Engineer: What is the target?

Analyst: An Fe2OG dioxygenase domain-containing protein from Oceanospirillaceae, possibly just one domain of it. The site is mostly strands and loops, mixing hydrophobic and charged side chains.

Engineer: The target sequence is: MTDSLLTKEQIQPPDYWLKNDFIAEHDAHAFFTQLLTQLPWRQDKIKMFGKEVEIPRLQVFMGDSGVEYTYSNLTLNTHPWHPTVLEIRNRIQALTGSTFNAALLNYYRNGQDSMGWHQDNEPELGDAPIIASVSLGASRPFMLRHLTDKQRKEQLILNNGSLLWMGPKLQAQWQHSLPKRPTSQSARINLTFRQVLTQKT

The starting binder, a nanobody numbered sequentially, is: EVQLVESGGGLVQPGGSLRLSCTASGMGFFSYIMGWYRQAPGNQRELAATILSNGRTYYADSVKGRFTISRDKNTVYLQMNSLKPEDTAVYYCHLELQPKGVESLDYWGQGTQVTVSS

Backbone model:
């Protein structure tokens, strides 16, 4: 059961809240530089049809002790929390009332890096999880589409310093993606906070 | 690569039943959406029923209560009961893989005819 401090007026259909001024531009630029230079970014590979394929981005996973996360048969190494990421998490938790014990960070080097259509539906996230996404650096379009009526689409622009809070109805009924932007030359870091269900203490 | 093998279509009287099956090979361990779309002559292809890798199901209003989608391993079944002439269509198995690391992939079966007539 997740508690939220967000009002019905703040939450937009289908079930999200986008706050463009979550981190002031100056601080967001500083956080971007810190994370870009201090994190052990790695371009992971997933196994598709018997072959290893590089994902079109770099990533780092961090979380509380004992948290594990696997997607597409790739189990991620859990790094200790970086101080800047903890600061951002604490701001999200204070503002929204949502709690998170892990973050997947994605580094999109330029507009050729992307993330395909999906839901956040791994078993360790539970059914219909709440996800909070903070964007640093270059603005990128973020697409939503209805799971069974694919013509129902929405586009959000995720700007530097913005927070996108995605609620349980969105996770249950909609897909999301970060499409390529071939003309974009600038980098983006996304911090996606989640509550991972754990069986360890 | 992924291959879809459909079966189960045919001719049936109104009120009758049919069971469609679709077996997917080569899916890997990815999240997916799998199910059935249908297309009657002169109409657009429309969703009939779908099942997600986590077991959640969705139905078009026109078939809700009459059709049941289910899964056993890599095979998805569509049990179609209380069939009406309006259910006459080519039924296409559809698979959407969601690798998350890369772009999603869509696969379609060749289609199977379902005809409901007296």

Analyst: All structures here are computed rather than measured, as is every verdict on whether a swap helps binding, harms it or leaves it alone.

Engineer: What does p.Lys100Thr do in the binder's CDR3?

Analyst: Lys100 forms a salt bridge with target Glu122 and contacts Arg57, Tyr71, His118, Gln119 and Asn121. The calculation has no real preference, so the start remains the current lead. Threonine keeps Tyr71, and its backbone hydrogen-bonds to target Ser72. The salt bridge seems dispensable.

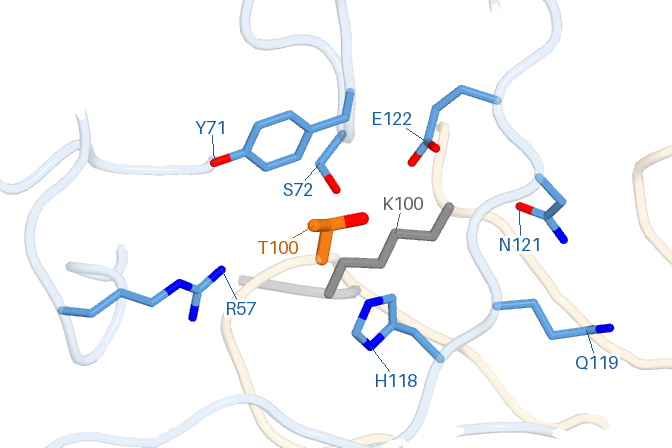
The p.Lys100Thr swap near target Arg57, Tyr71 and Glu122, with the old side chain gray, the new one orange and target residues blue. Dashes in these pictures mark polar contacts in a single prediction; the description keeps to bonds found in a majority of the models.

Engineer: And p.Arg56Asn/p.Lys100Pro/p.Val102Ile?

Analyst: Besides Lys100, this replaces CDR2's Arg56, which pairs with target Asp127, and CDR3's Val102, which rests on Ile46 and Met48. It is strongly disfavored by the calculation. No reliable pose emerges; lost charge or a proline-stiffened loop could be responsible.

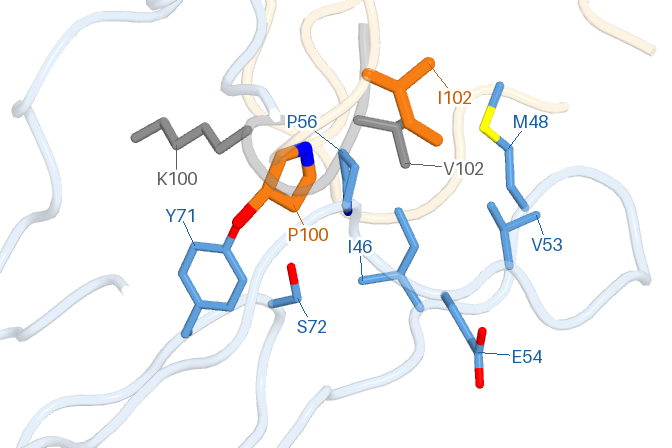
The p.Lys100Pro/p.Val102Ile swaps near target Ile46, Met48 and Tyr71.

Engineer: How about p.Ser31Phe/p.Glu96Phe/p.Lys100Arg?

Analyst: Lys100 aside, CDR1's Ser31 hydrogen-bonds to target Asn121, while CDR3's Glu96 forms salt bridges with Arg145 and Lys150 and a hydrogen bond with Gln175. The variant is far inferior by the score, its placement uncertain. Phenylalanines probably suit these polar partners poorly.

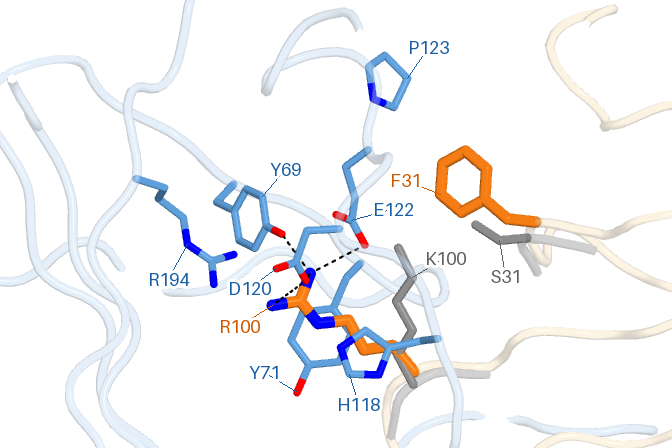
The p.Ser31Phe/p.Lys100Arg swaps near target Tyr71, His118 and Glu122.

Engineer: What about p.Ile33Leu/p.Leu52Val?

Analyst: These CDR1 and CDR2 residues both lean on target Leu147. The calculation favors the pair, making it the current lead. Leu33 keeps that contact, while the smaller Val52 only grazes Leu147, Gln119 and Asn121. The hydrophobic fit may be easier, though the contacts don't establish why.

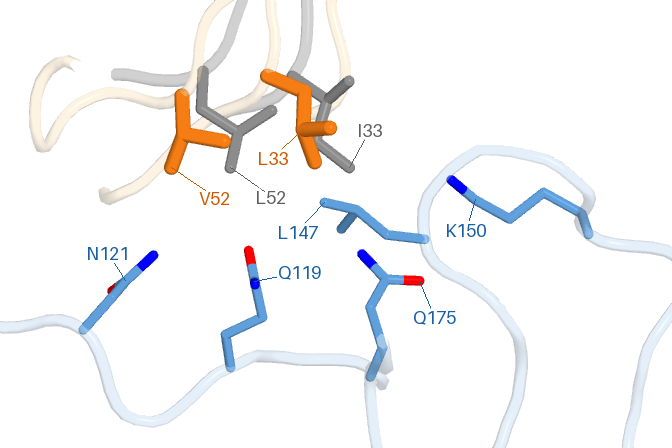
The p.Ile33Leu/p.Leu52Val swaps near target Leu147, Gln119 and Asn121.

Engineer: On that design, p.Phe29Ser/p.Lys100Thr?

Analyst: CDR1's Phe29 lies against target Asn73, and Lys100 still pairs with Glu122. By the score it is about level, and neither swap is kept. Ser29 brushes Asn73, and Thr100 settles against target Ile46, Tyr71 and Ser72. Neither large side chain appears essential.

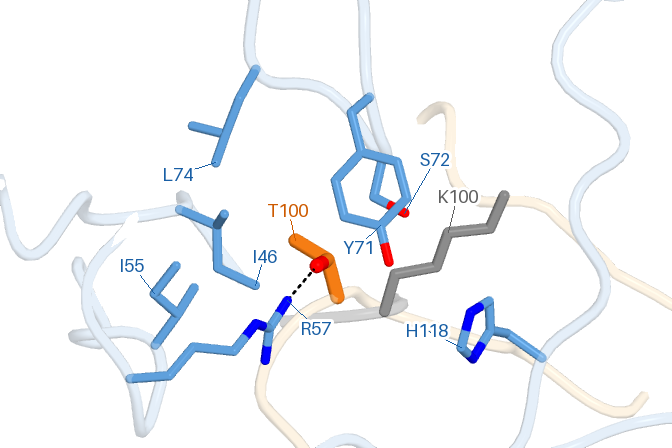
The p.Lys100Thr swap near target Ile46, Tyr71 and Ser72.

Engineer: How does p.Glu96Lys/p.Leu105Val fare?

Analyst: Glu96 faces target Arg145 and Lys150, and CDR3's Leu105 touches Phe49. The calculation heavily disfavors this and finds no dependable pose. Repulsion between positive charges is a likely cause, though the shorter valine may contribute.

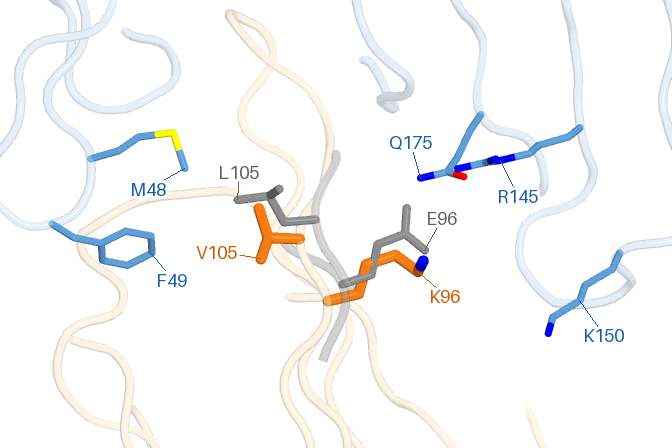
The p.Glu96Lys/p.Leu105Val swaps near target Phe49, Arg145 and Lys150.

Engineer: What happens with p.Lys100Thr/p.Gly101Asn?

Analyst: Both old residues hydrogen-bond to target Arg57 through their backbones. The result is superior by the score and becomes the current lead. Thr100 now hydrogen-bonds to target Arg57, Tyr71 and the Gly116 backbone, while Asn101 meets Ile46 and Pro56. Binder Glu103 and Ser104 gain bonds to target Trp117 and Arg145, respectively. Since Thr100 brought no gain earlier, Asn101 or the pairing probably reseats the loop.

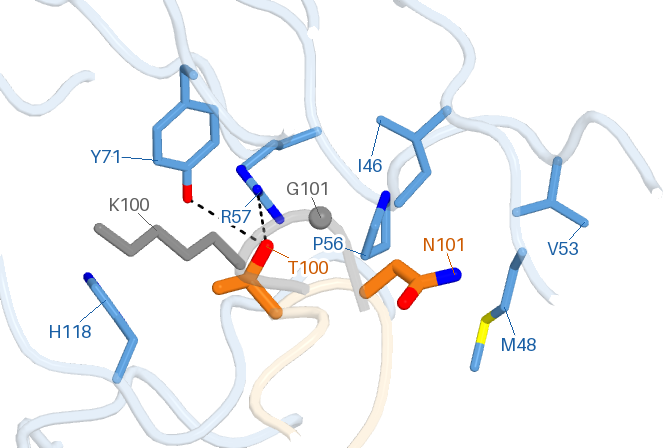
The p.Lys100Thr/p.Gly101Asn swaps near target Ile46, Pro56, Arg57 and Tyr71.

Engineer: And p.Glu96Asp alone?

Analyst: Glu96 links target Arg145, Lys150 and Gln175. Shortening it is disfavored by the calculation, so glutamate stays. Aspartate holds Lys150 and Gln175 but loses Arg145, apparently falling short in this loop arrangement despite new hydrogen bonds elsewhere.

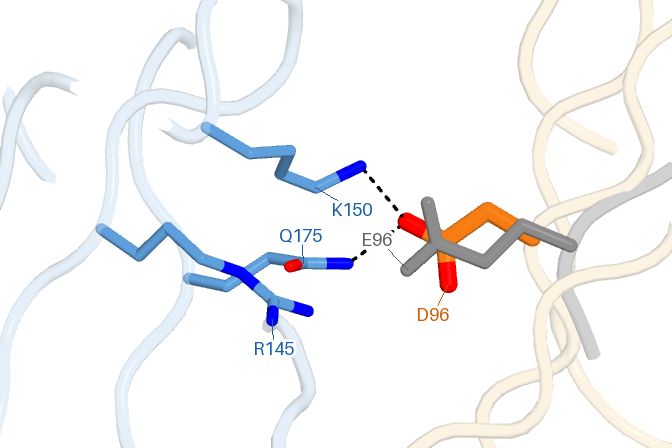
The p.Glu96Asp swap near target Arg145, Lys150 and Gln175.

Engineer: What of p.Ser31Trp/p.Ser53Ala/p.Ser104Asn?

Analyst: Ser31 bonds to target Asn121, CDR2's Ser53 skims it, and Ser104 bonds to Arg145. The score puts this design far below the current lead, with no trustworthy pose. Tryptophan may crowd Asn121, but no single swap can be blamed.

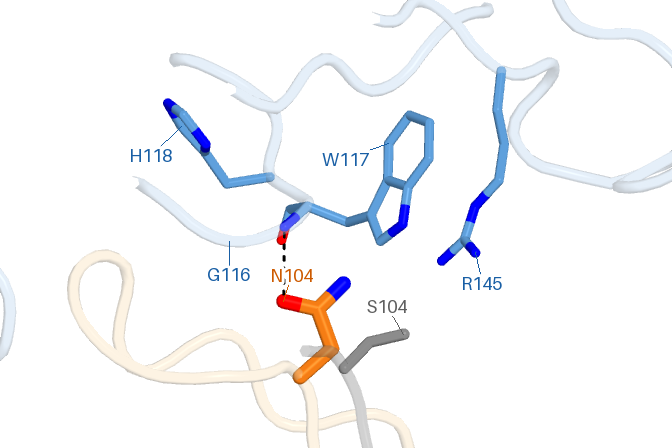
The p.Ser104Asn swap near target Trp117, His118 and Arg145.

Engineer: Next, p.Thr57Ile/p.Glu96Asp?

Analyst: CDR2's Thr57 has no lasting target contact, whereas Glu96 has its two salt bridges. This one is inferior by the score and is dropped. Ile57 finds no partner either, and Asp96 again misses target Arg145, which probably explains the result.

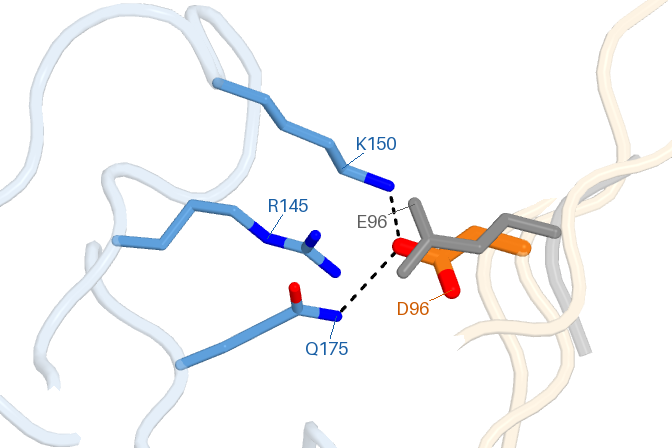
The p.Glu96Asp swap beside target Arg145, Lys150 and Gln175.

Engineer: Where does p.Phe29Ser/p.His94Tyr/p.Pro99Ala land?

Analyst: Phe29 rests on target Asn73; in CDR3, His94 has no steady partner and Pro99 touches Met48. Favored by the calculation, the trio becomes the current lead. Ser29 hydrogen-bonds to target Asn73, Tyr94 grazes Lys150, and Ala99 brushes Met48 and Gly116. Binder Gln98 gains hydrogen bonds to target Gln119 and Gln175, though Ser104 loses Arg145. Removing proline may let the loop relax, but the credit can't be divided.

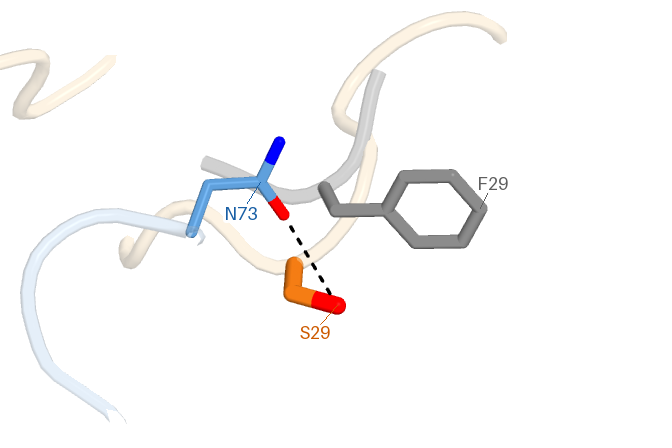
The p.Phe29Ser swap beside target Asn73.

Engineer: Then p.Thr50Ser/p.Gln98Asn/p.Glu103Ile?

Analyst: CDR2's Thr50 lightly touches target Thr148. Gln98 contacts His118, Gln119 and Gln175, and Glu103 pairs backbones with Trp117. The calculation disfavors the set by a wide margin. Ser50 changes little, Asn98 loses the hydrogen bonds, and Ile103 trades Trp117 for Met48. Disrupting that polar network is the likely cost.

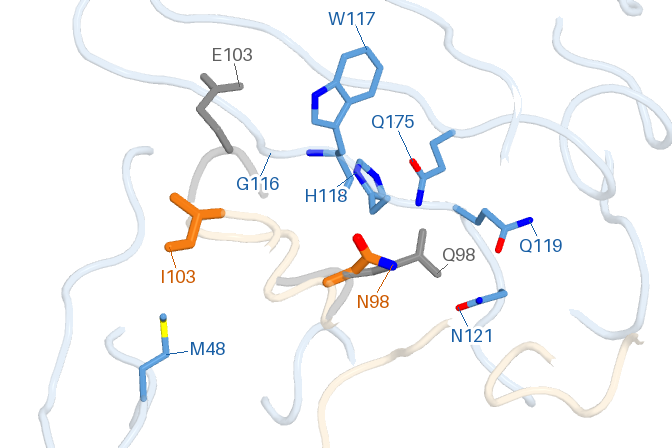
The p.Gln98Asn/p.Glu103Ile swaps near target Met48, Trp117, Gln119 and Gln175.

Engineer: And p.Thr50Asn/p.Tyr94Asp?

Analyst: The old residues only skim target Thr148 and Lys150, respectively. By the score, the variant is much inferior. Asn50 still grazes Thr148, and Asp94 has no stable contact. Such small contact changes don't explain the drop.

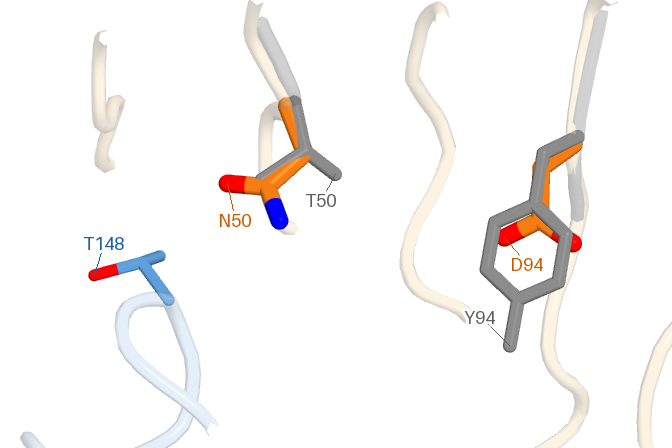
The p.Thr50Asn/p.Tyr94Asp swaps with target Thr148, the old binder laid onto the new pose.

Engineer: What comes of p.Val52Asn/p.Leu105Trp?

Analyst: Val52 sits lightly by target Gln119, Asn121 and Leu147, and Leu105 lies on Phe49. This is sharply disfavored by the calculation. Asn52 brushes only Asn121, Trp105 covers Met48 and Phe49, and the pose shifts, breaking binder Ser31's bond to Asn121. Extra bulk, or polarity beside Leu147, may displace the nanobody.

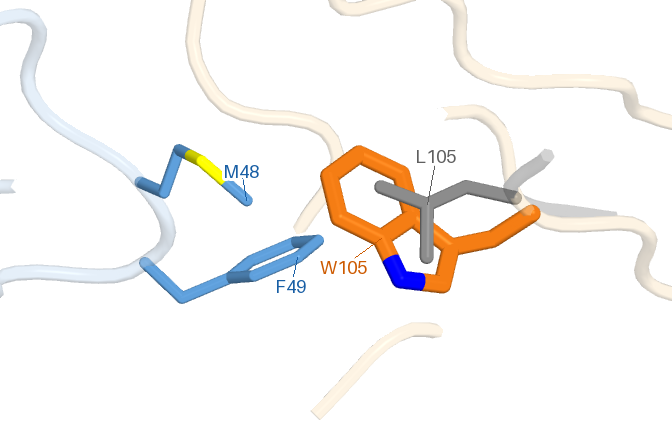
The p.Leu105Trp swap near target Met48 and Phe49.

Engineer: What about p.Glu96Asp on the current lead?

Analyst: Glu96 still engages target Arg145, Lys150 and Gln175. Here the swap is superior by the score and is carried forward. Aspartate keeps all three partners, binder Tyr37 bonds to the target Thr148 backbone, and binder Val2 and Leu105 gain Phe49 and Met48, respectively. The intervening swaps presumably let the shorter acid reach Arg145.

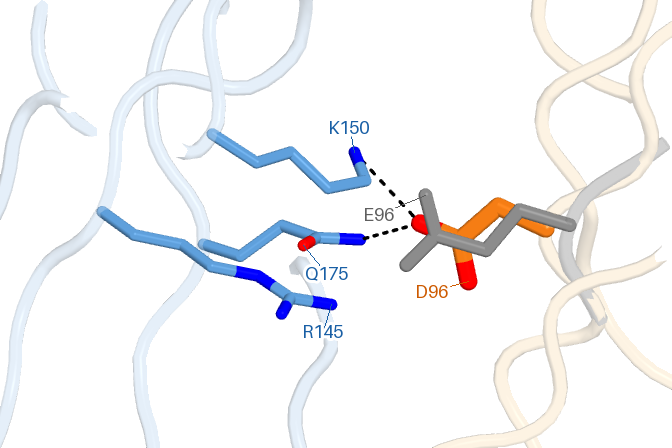
The p.Glu96Asp swap with target Arg145, Lys150 and Gln175.

Engineer: And p.Leu97Ile?

Analyst: CDR3's Leu97 has only marginal contact with target Phe49. The calculation rates the two about equal, so leucine stays. Ile97 has no steady partner, suggesting that contact matters little.

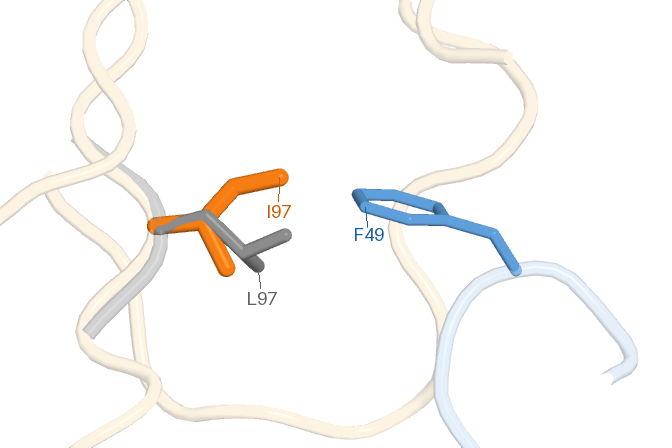
The p.Leu97Ile swap near target Phe49.

Engineer: Which design is best overall?

Analyst: The one carrying p.Phe29Ser/p.Ile33Leu/p.Leu52Val/p.His94Tyr/p.Glu96Asp/p.Pro99Ala/p.Lys100Thr/p.Gly101Asn. It is far superior to the start by the score, with a confidently predicted interface.

Its sequence is: EVQLVESGGGLVQPGGSLRLSCTASGMGSFSYLMGWYRQAPGNQRELAATIVSNGRTYYADSVKGRFTISRDKNTVYLQMNSLKPEDTAVYYCYLDLQATNVESLDYWGQGTQVTVSS

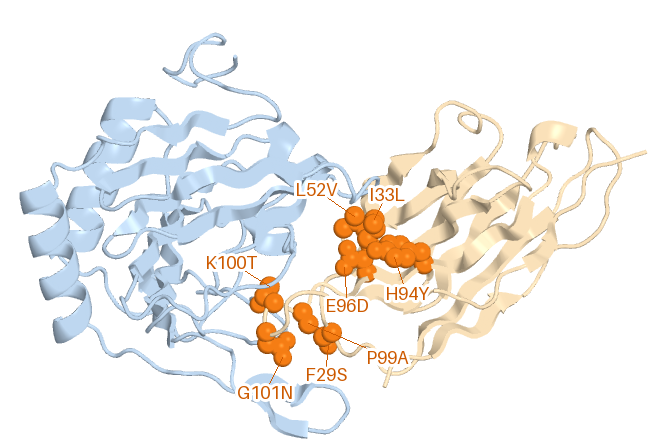
The whole final complex, with the target pale blue, the binder pale orange and side chains that differ from the start as orange spheres.

Engineer: So what does this target want from a binder?

Analyst: The predictions favor an acid at binder position 96 that reaches both target Arg145 and Lys150; the better length depends on the surrounding design. They favor a polar CDR3, with Gln98 bonding to target Gln119, Thr100 to Arg57 and Gly116, and Glu103's backbone to Trp117, while Asn101 lies against Ile46 and Met48.

Hydrophobic contacts complete the modelled interface: binder Leu33 and Tyr58 on target Leu147, Phe30 and Leu105 on Met48, and Val2 and Leu105 on Phe49. Binder Ser31 and Arg56 keep their partners, target Asn121 and Asp127.

The predictions argue against removing the acid at binder position 96, bulky aromatics at 31 or 105, proline at 100, shortening Gln98, and asparagine at 50 or 52. Those warnings come from combined swaps, so each is tentative on its own.